The target is Cytolysin Src-1-like from the fish Stegastes partitus, and the chain shown may be one domain of the full protein. Cytolysins are toxins that damage cell membranes.

Target sequence: MGSAESRECVVKITNKSKYTLSRPRVYVYHGYYDAALPPTLSRGDSGQALFKKTAHRATGAVGVFTYELDADCADKDVRKVAVMFSVPFDFNFYENWFAVGVFDKLRNCDHHLYEEMYYYTQSRFVRGSANGERLTHSDDDVNISATMTDTYQPTLVVELS

The binder is a 63-residue miniprotein whose two helices, helix 1 and helix 2, both contribute to the interface.

Starting binder: NKEIIAKLLKAHHKMKDALYERYVEAKEDDDDDDEDAKKEIRELERALQFITRIIRKLQKAQQ

Structure prediction before any mutation:
């Protein structure tokens, strides 16, 4: 399928929570955003996105995206979910990493969010290498979990419940 | 001690990223005739391997 030089991250996201996911935001540190996240994901919906390496660079596919949580009746939720992914170019020194968490919705989806989720351990998110184990983070009535395959072109499977 | 481990992890991760940038630059400048450049690449590889092992140990200690 893919070559040893290609890098990409296929994101599959399923919303089993009572919230509608809306207003996606994407920050790409390395690579580019090839196939877009759905603008909304209602309860029960699934969607996909694709992030790819920039050709001829010694960098991979790295970024973070967020969705705001919208409630049906109150519209007073102040949270967003965030997903960070890092598919490196050089697997001699780096490995696939990912993180999932819940932040205040005023938190920008930018380089600072990526750095926080990539470099730090905090209570707002969980991070780890792609070793087959599921990462799960809970914030009150929302659970966000994910797995990531350990390949050059991983699939990052995200579920809200 | 967990706060200290977290600070050490951040510092080592950033140091590793800086070493990797230097390593990529050294490989792009490599010339078959330049023994000093090849020596620098080997030294950078050893440093990257070493810091990666330290990071793994710090990550385990953070659990």
């Amino acid at each position: 399928m893919g070559s040893a030089e290609s890098r990409e991250c296929v994101v599959k996201i399923t919303n089993k929570s009572k919230y509608t996911l809306s207003r996606p935001r994407v920050y790409v540190y390395h690579g580019y955003y090839d196939a877009a996240l759905p603008p909304t994901l209602s309860r029960g919906d699934s969607g996909q996105a694709l992030f790819k390496k920039t050709a001829h660079r010694a960098t991979g596919a790295v970024g973070v995206f967020t969705y705001e949580l919208d409630a049906d009746c109150a519209d007073k939720d102040v949270r967003k979910v965030a997903v960070m992914f890092s598919v490196p170019f050089d697997f001699n020194f780096y490995e696939n990493w990912f993180a999932v968490g819940v932040f205040d919705k005023l938190r920008n989806c930018d380089h600072h969010l990526y750095e926080e989720m990539y470099y730090y351990t905090q209570s707002r998110f969980v991070r780890g290498s792609a070793n087959g184990e599921r990462l799960t983070h809970s914030d009150d009535d929302v659970n966000i979990s994910a797995t990531m395959t350990d390949t050059y072109q991983p699939t990052l499977v995200v579920e809200l419940s | 001690n967990k706060e200290i481990i977290a600070k050490l992890l951040k510092a080592h991760h950033k140091m590793k990223d800086a070493l990797y940038e230097r390593y990529v630059e050294a490989k792009e400048d490599d010339d078959d005739d330049d023994e000093d450049a090849k020596k620098e690449i080997r030294e950078l590889e050893r440093a990257l391997q070493f810091i990666t092992r330290i990071i793994r140990k710090l990550q385990k200690a953070q659990q």

The site is rich in aromatic residues. Target loops supply Phe93, Tyr94 and Tyr120, a short helix supplies Tyr118 and Tyr119, and a strand supplies Trp97. Charged groups, including Glu95 and Arg127, sit among them. Structures and outcomes alike are computed: every change in binding described here is a prediction, and none has been measured.

Each trial applies its mutations to the baseline, the best design so far. The starting binder is the first baseline.

## Trial 1: positions 20, 52 and 62

Problem: Take Tyr20→Trp + Thr52→Val + Gln62→Arg. In helix 1, the binder's Tyr20 lies against the target's Asp90, Phe93 and Tyr94. In helix 2, Thr52 just grazes Phe93, and Gln62 hydrogen-bonds to the target's Thr121. Does the set hurt or help predicted binding?

Solution: It hurts, by prediction, and the baseline stays. The model finds no reliable placement for the variant, so its new contacts can't be read. One possible reason is size: tryptophan is bulkier than tyrosine and may not fit the same space.

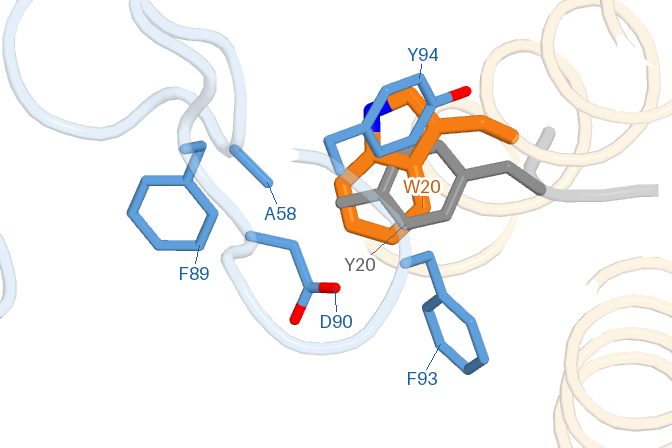
Close-up of Tyr20→Trp, with the old side chain in gray, the new one in orange and the target's Ala58, Phe89, Asp90, Phe93 and Tyr94 in blue. These views use one predicted model apiece and draw its polar contacts as dashes; some don't hold up in repeat predictions, and the text doesn't count them.

## Trial 2: positions 13, 16 and 17

Problem: Now His13→Tyr + Lys16→Trp + Asp17→Leu, all in helix 1. The binder's His13 rests on the target's Tyr119. Lys16 hydrogen-bonds to the backbone of Phe93 and lies along Phe93 and Tyr94, while Asp17 hydrogen-bonds to Tyr94 and Tyr119. Would this variant outcompete the baseline?

Solution: Plausibly not; it is predicted to lose, and the baseline stays. No dependable pose emerges to show what the new side chains touch. Leucine's side chain cannot hydrogen-bond, so losing Asp17's polar links may be part of the cost.

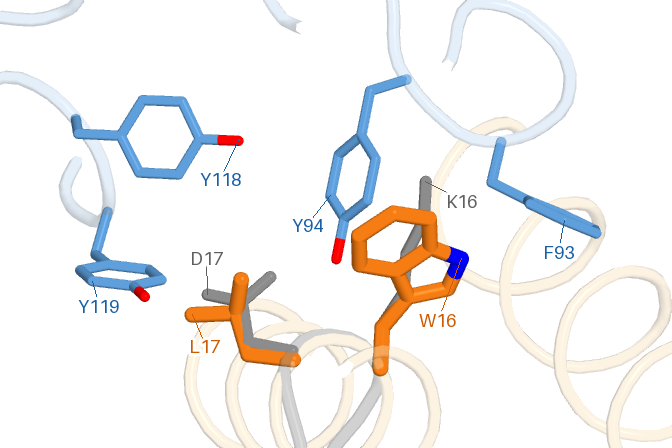
Close-up of Lys16→Trp and Asp17→Leu, laid onto the earlier design's pose, with the target's Phe93, Tyr94, Tyr118 and Tyr119.

## Trial 3: positions 16, 20 and 24

Problem: The mutations are Lys16→His + Tyr20→Asn + Val24→Met, again in helix 1. Lys16 and Tyr20 of the binder share the target's Phe93 and Tyr94, and Val24 sits against the target's Ala58. Real talk: is this bad news for binding?

Solution: Yes, predicted binding suffers, and the baseline stays. The modelled complex is too uncertain for its contacts to be trusted. Asparagine has no aromatic ring to lay against Phe93 and Tyr94, which may explain some of the loss.

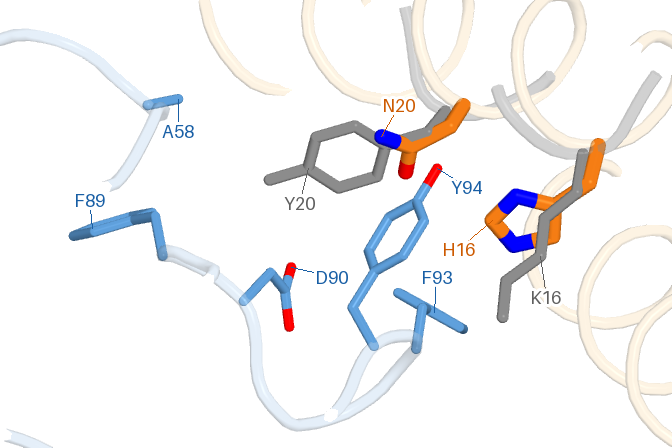
Close-up of Lys16→His and Tyr20→Asn, laid onto the earlier design's pose, with the target's Ala58, Phe89, Asp90, Phe93 and Tyr94.

## Trial 4: positions 10, 16, 52 and 62

Problem: Consider Lys10→Pro + Lys16→Glu + Thr52→Ser + Gln62→Gly. The binder's Lys10 hydrogen-bonds to the target's Tyr120 and lies against it. Lys16 holds Phe93 and Tyr94, Thr52 skims Phe93, and Gln62 bonds to Thr121. What does the set do to affinity for the target?

Solution: It lowers the predicted affinity, and the baseline stays. Where the new residues would sit is unclear. Proline disrupts helices, so placing one within helix 1 is a likely contributor, though four changes came together.

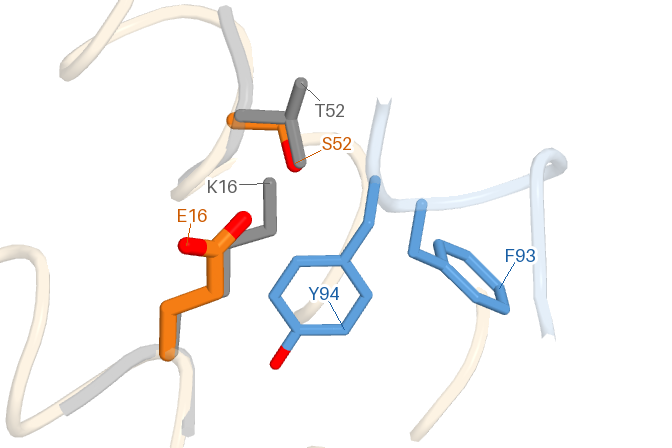
Close-up of Lys16→Glu and Thr52→Ser, laid onto the earlier design's pose, with the target's Phe93 and Tyr94.

## Trial 5: position 62

Problem: A single mutation, Gln62→Ala, near the end of helix 2. The binder's Gln62 hydrogen-bonds to the target's Thr121. Does removing that group hurt or help predicted binding?

Solution: Neither; the two designs are predicted to be about equal, and the baseline stays. Ala62 keeps no lasting contact with the target. Elsewhere, the binder's Lys10 forms a salt bridge with the target's Glu115, and Tyr20 hydrogen-bonds to Asp90. These gains may offset the lost bond.

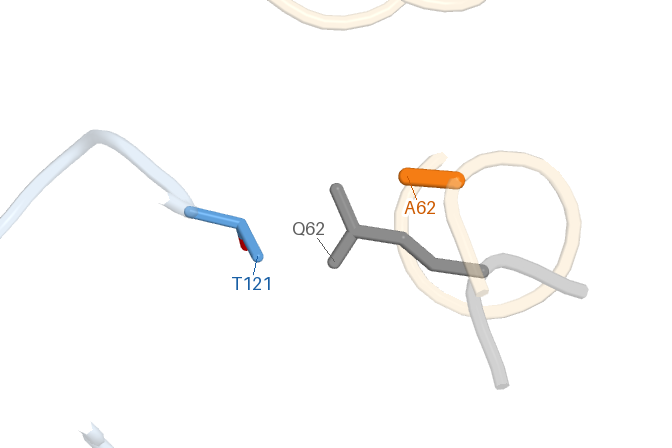
Close-up of Gln62→Ala, with the target's Thr121.

## Trial 6: position 20

Problem: Another single mutation, Tyr20→Pro. This binder tyrosine, in helix 1, covers the target's Asp90, Phe93 and Tyr94. Would the variant outcompete the baseline?

Solution: Plausibly it would lose, according to the prediction, and the baseline stays. The variant has no well-defined pose. Proline removes the aromatic ring and also tends to break a helix, so either effect could be responsible.

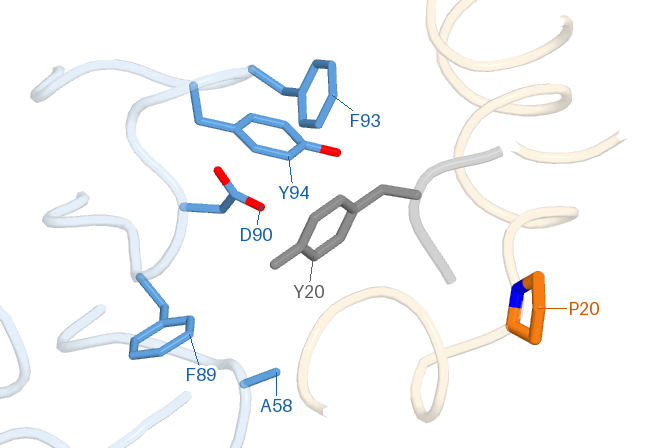
Close-up of Tyr20→Pro, laid onto the earlier design's pose, with the target's Ala58, Phe89, Asp90, Phe93 and Tyr94.

## Trial 7: position 45

Problem: Glu45→Ile is tested alone. The binder's Glu45, in helix 2, makes only marginal contact with the target's Phe93. Is swapping it for a greasy side chain bad news for binding?

Solution: Yes, the model expects binding to suffer, and the baseline stays. Ile45's own contacts cannot be read with confidence. Glu45 had little contact to lose, so the contacts don't explain this result.

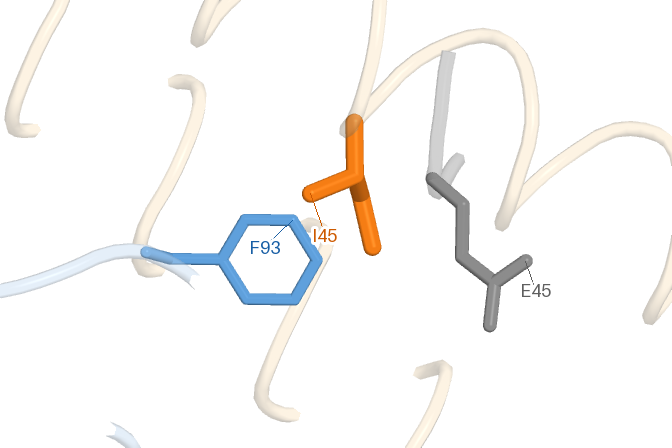
Close-up of Glu45→Ile, laid onto the earlier design's pose, with the target's Phe93.

## Trial 8: positions 17, 20 and 52

Problem: The set is Asp17→Leu + Tyr20→Arg + Thr52→Ser. The binder's Asp17 hydrogen-bonds to the target's Tyr94 and Tyr119, Tyr20 lies on Asp90, Phe93 and Tyr94, and Thr52 is at the fringe of Phe93. What does this do to affinity for the target?

Solution: It lowers it, by prediction, and the baseline stays. The model cannot place the variant convincingly. The set gives up both Asp17's polar group and Tyr20's ring, a plausible reason for the drop, but their shares can't be separated.

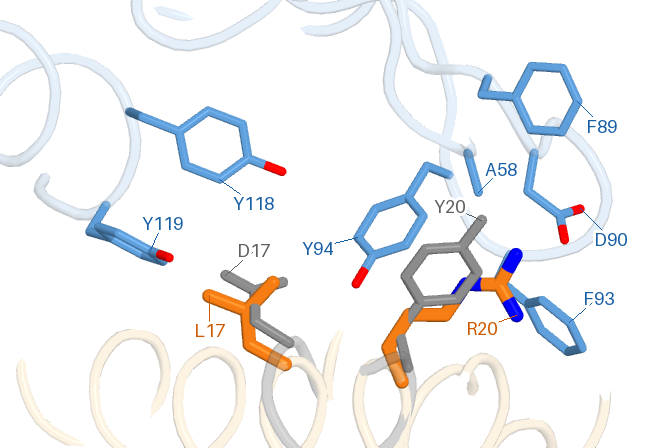
Close-up of Tyr20→Arg and Asp17→Leu, laid onto the earlier design's pose, with the target's Ala58, Phe89, Asp90, Phe93, Tyr94, Tyr118 and Tyr119.

## Trial 9: positions 16, 20 and 48

Problem: Next come Lys16→Phe + Tyr20→Arg + Leu48→Ile. In helix 1, the binder's Lys16 and Tyr20 both meet the target's Phe93 and Tyr94. From helix 2, Leu48 also presses on Phe93. Does the set hurt or help predicted binding?

Solution: It hurts, and the baseline stays. Again the predicted arrangement is too unsure to describe. Arginine cannot replace tyrosine's aromatic surface, which may matter here, although the other two changes could contribute.

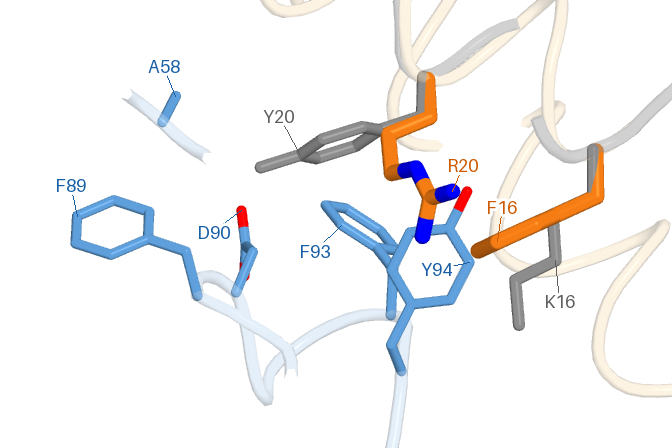
Close-up of Tyr20→Arg and Lys16→Phe, laid onto the earlier design's pose, with the target's Ala58, Phe89, Asp90, Phe93 and Tyr94.

## Trial 10: positions 10, 13 and 14

Problem: Lys10→Trp + His13→Ile + Lys14→Tyr change three neighbours in helix 1. The binder's Lys10 bonds to and lies on the target's Tyr120, while His13 and Lys14 both rest on Tyr119. Would this variant outcompete the baseline?

Solution: Plausibly not; the two look evenly matched in the prediction, and the baseline stays. The pose shifts. Ile13 now meets the target's Glu115, Tyr119 and Tyr120, and the binder's Leu9 reaches Tyr120, but Trp10 hardly contacts Tyr120 and Tyr14 has no stable partner. Lys16 and Asp17 lose hydrogen bonds, to the Phe93 backbone and Tyr94. Gains and losses may roughly cancel.

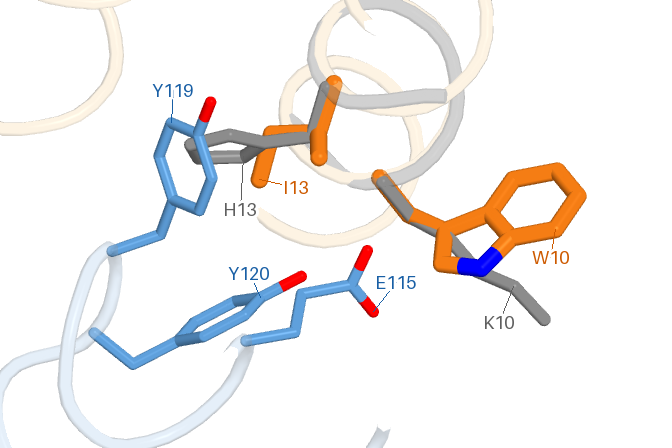
Close-up of His13→Ile and Lys10→Trp, with the old binder laid onto the new pose and the target's Glu115, Tyr119 and Tyr120.

## Trial 11: positions 16, 49 and 59

Problem: Try Lys16→Ser + Gln49→Gly + Gln59→Glu. The binder's Lys16 holds the target's Phe93 and Tyr94. In helix 2, Gln49 lightly meets Phe93, and Gln59 is at the edge of Trp97 and Arg127. Is this bad news for binding?

Solution: Yes, predicted binding falls, and the baseline stays. No firm pose is available to show the new contacts. Glycine makes helices more flexible, so Gly49 may loosen helix 2, but the set doesn't isolate it.

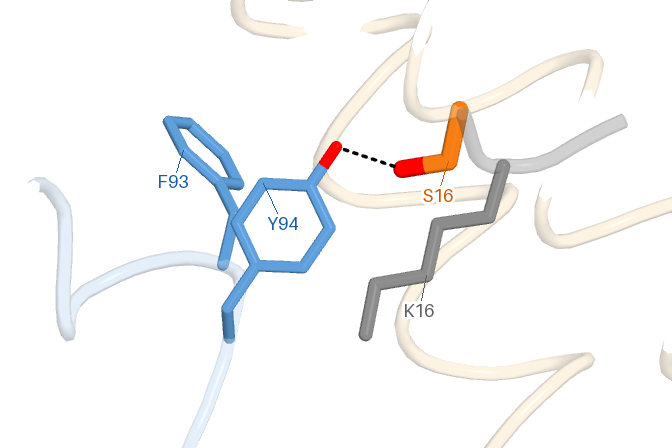
Close-up of Lys16→Ser, with the target's Phe93 and Tyr94.

## Trial 12: positions 13, 16, 53 and 59

Problem: The mutations are His13→Gln + Lys16→Leu + Arg53→Lys + Gln59→Arg. The binder's His13 rests on the target's Tyr119, Lys16 holds Phe93 and Tyr94, and Gln59 barely meets Trp97 and Arg127. Arg53 has no steady contact. What does the set do to affinity for the target?

Solution: It raises the predicted affinity, and this variant becomes the new baseline. Gln13 hydrogen-bonds to the target's Tyr118, and Leu16 keeps to Tyr94. Arg59 lies on Trp97 and forms a salt bridge with Glu95, despite sitting near the like-charged Arg127. That pairing of opposite charges is a plausible source of gain, but the credit is shared.

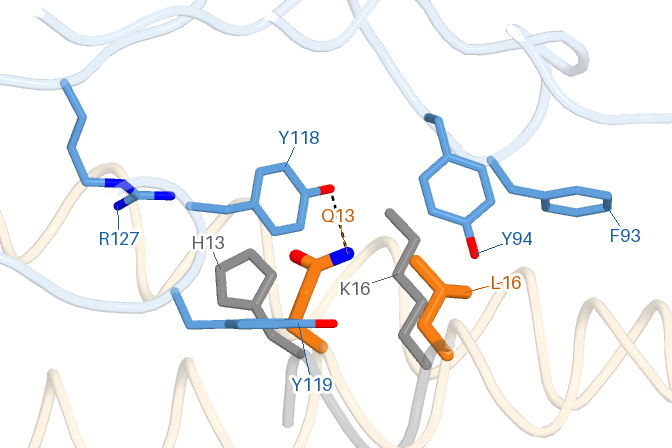
Close-up of Lys16→Leu and His13→Gln, with the target's Phe93, Tyr94, Tyr118, Tyr119 and Arg127.

## Trial 13: positions 6, 17 and 59

Problem: On the new baseline, apply Ala6→Pro + Asp17→Ser + Arg59→Leu. The binder's Ala6 brushes the target's Tyr119, Asp17 hydrogen-bonds to Tyr94 and Tyr119, and Arg59 pairs with Glu95. Does this hurt or help predicted binding?

Solution: It hurts badly, by prediction, and the baseline stays. The variant's pose is not reliable enough to interpret. Leucine carries no charge to pair with Glu95, which probably accounts for part of the large drop.

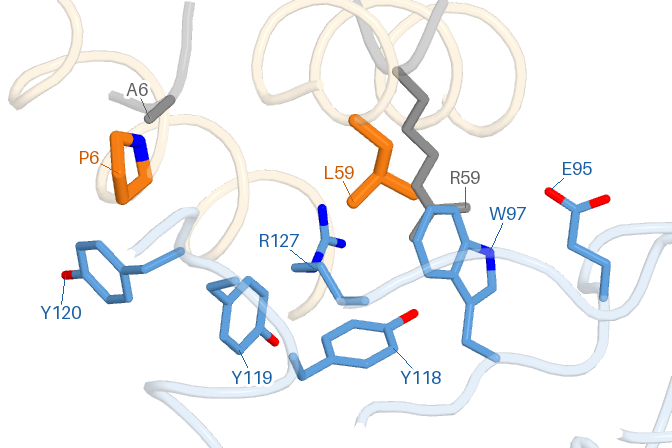
Close-up of Arg59→Leu and Ala6→Pro, with the target's Glu95, Trp97, Tyr118, Tyr119, Tyr120 and Arg127.

## Trial 14: positions 13, 14, 16 and 48

Problem: The set is Gln13→Glu + Lys14→Gln + Leu16→Lys + Leu48→Ile. The binder's Gln13 bonds to the target's Tyr118, Lys14 forms a salt bridge with Glu115, Leu16 lies on Tyr94, and Leu48 on Phe93. Would this variant outcompete the baseline?

Solution: Plausibly it would lose, the model suggests, and the baseline stays. Glu13 keeps Tyr119 but not Tyr118, and Gln14 has only faint contacts. Lys16 regains its bond to the Phe93 backbone, and Ile48 still meets Phe93. The weaker polar contacts at 13 and 14 may outweigh what Lys16 recovers.

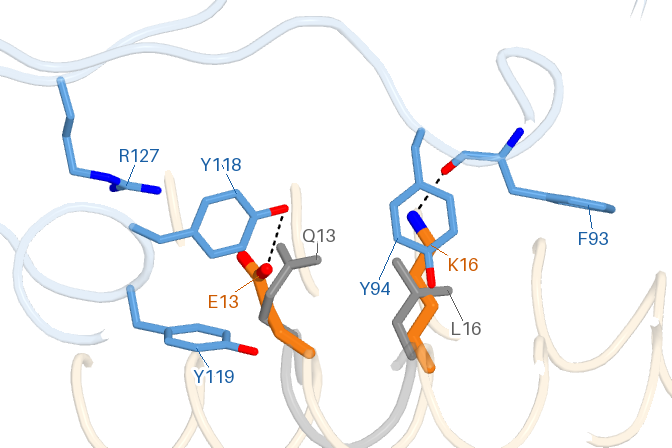
Close-up of Gln13→Glu and Leu16→Lys, with the target's Phe93, Tyr94, Tyr118, Tyr119 and Arg127.

## Trial 15: positions 45, 49 and 52

Problem: Glu45→Arg + Gln49→Leu + Thr52→Ser all fall in helix 2. In the baseline, these three binder residues only skirt the target's Phe93. Is changing them together bad news for binding?

Solution: No, good news: predicted binding rises, and this variant becomes the new baseline. Arg45, Leu49 and Ser52 all now make fuller contact with Phe93. Leucine's nonpolar side chain suits an aromatic neighbour, a likely help, though the trial doesn't separate the three.

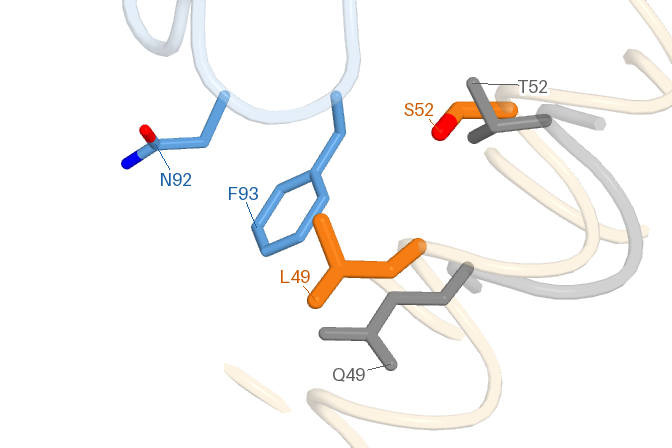
Close-up of Thr52→Ser and Gln49→Leu, with the target's Asn92 and Phe93.

## Trial 16: position 55

Problem: Ile55→Val trims one carbon from a helix 2 side chain. The binder's Ile55 has no steady contact with the target. What does this mutation do to affinity?

Solution: It raises it by a large margin, in the prediction, and the variant becomes the new baseline. Val55 doesn't touch the target either. The one notable gain is distant: the binder's Gln13 hydrogen-bonds to the backbone of Tyr118. The contacts don't adequately explain so large an effect.

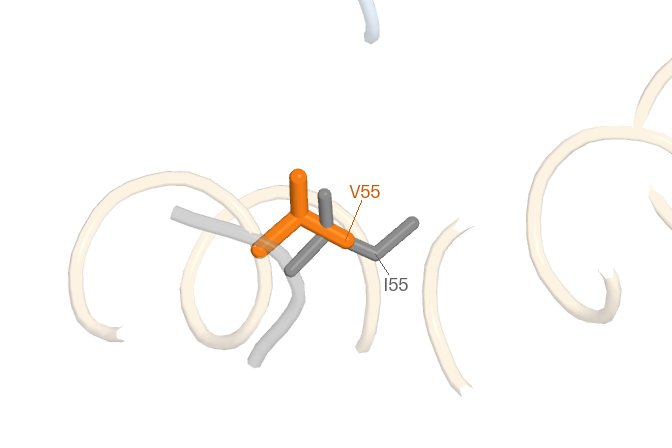
Close-up of Ile55→Val, where no target residue is close enough to be drawn.

## Trial 17: positions 6, 9, 10 and 16

Problem: Finally in helix 1, Ala6→Leu + Leu9→Ala + Lys10→Glu + Leu16→Met. The binder's Ala6 lies on the target's Thr121, Leu9 is near Arg127, Lys10 covers Tyr119 and Tyr120, and Leu16 meets Tyr94, with a hydrogen bond from its backbone. Does the set hurt or help predicted binding?

Solution: It hurts severely, by prediction, and the baseline stays. Leu6 keeps Thr121 and Met16 adds Phe93, but Ala9 has no steady contact and Glu10 keeps only Tyr120. Gln13 loses its bond to the Tyr118 backbone. An acidic residue at 10 may be unwelcome with the target's Glu115 nearby, though four changes share the blame.

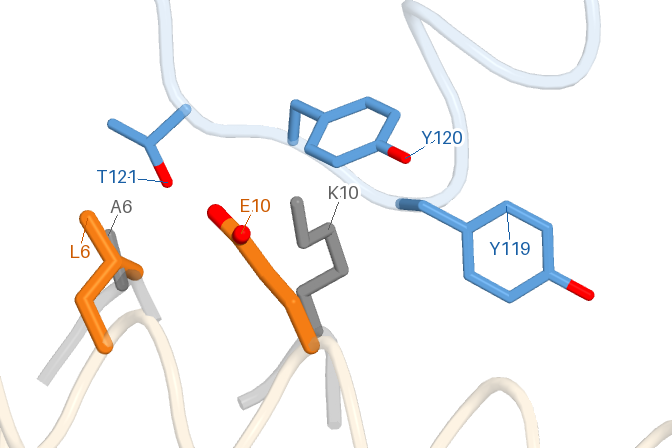
Close-up of Lys10→Glu and Ala6→Leu, with the target's Tyr119, Tyr120 and Thr121.

## What this target wants from a binder

The best design overall is the baseline set in Trial 16, predicted to bind far better than the starting binder.

Final binder: NKEIIAKLLKAHQKMLDALYERYVEAKEDDDDDDEDAKKEIRELRRALLFISKIVRKLRKAQQ

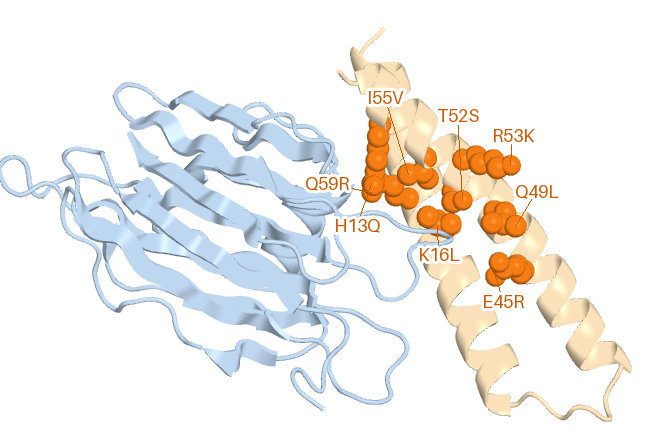
The whole final complex, with the target in pale blue, the binder in pale orange and the side chains that differ from the start as orange spheres.

The predictions favor an aromatic residue at binder position 20, specifically tyrosine, against the target's Asp90, Phe93 and Tyr94. Every replacement tried there ranks worse, though only proline was tested alone. They also favor keeping Asp17 for its bonds to Tyr94 and Tyr119; both substitutes appear only in losing sets.

Around Phe93, the favored group is Leu48 and Leu49 with Arg45 and Ser52. Isoleucine at 45 is predicted to hurt by itself. At 59, a positive charge suits Glu95, while glutamate and leucine occur only in losing sets. Leu16 and Gln13 belong to the favored combination, but their separate effects are unknown.

Lys10 is best kept basic or at least not made acidic, and proline is best avoided within helix 1. Gln62 appears dispensable, since alanine there changes little. Val55 is strongly favored without touching the target, a reminder that the visible contacts don't account for everything.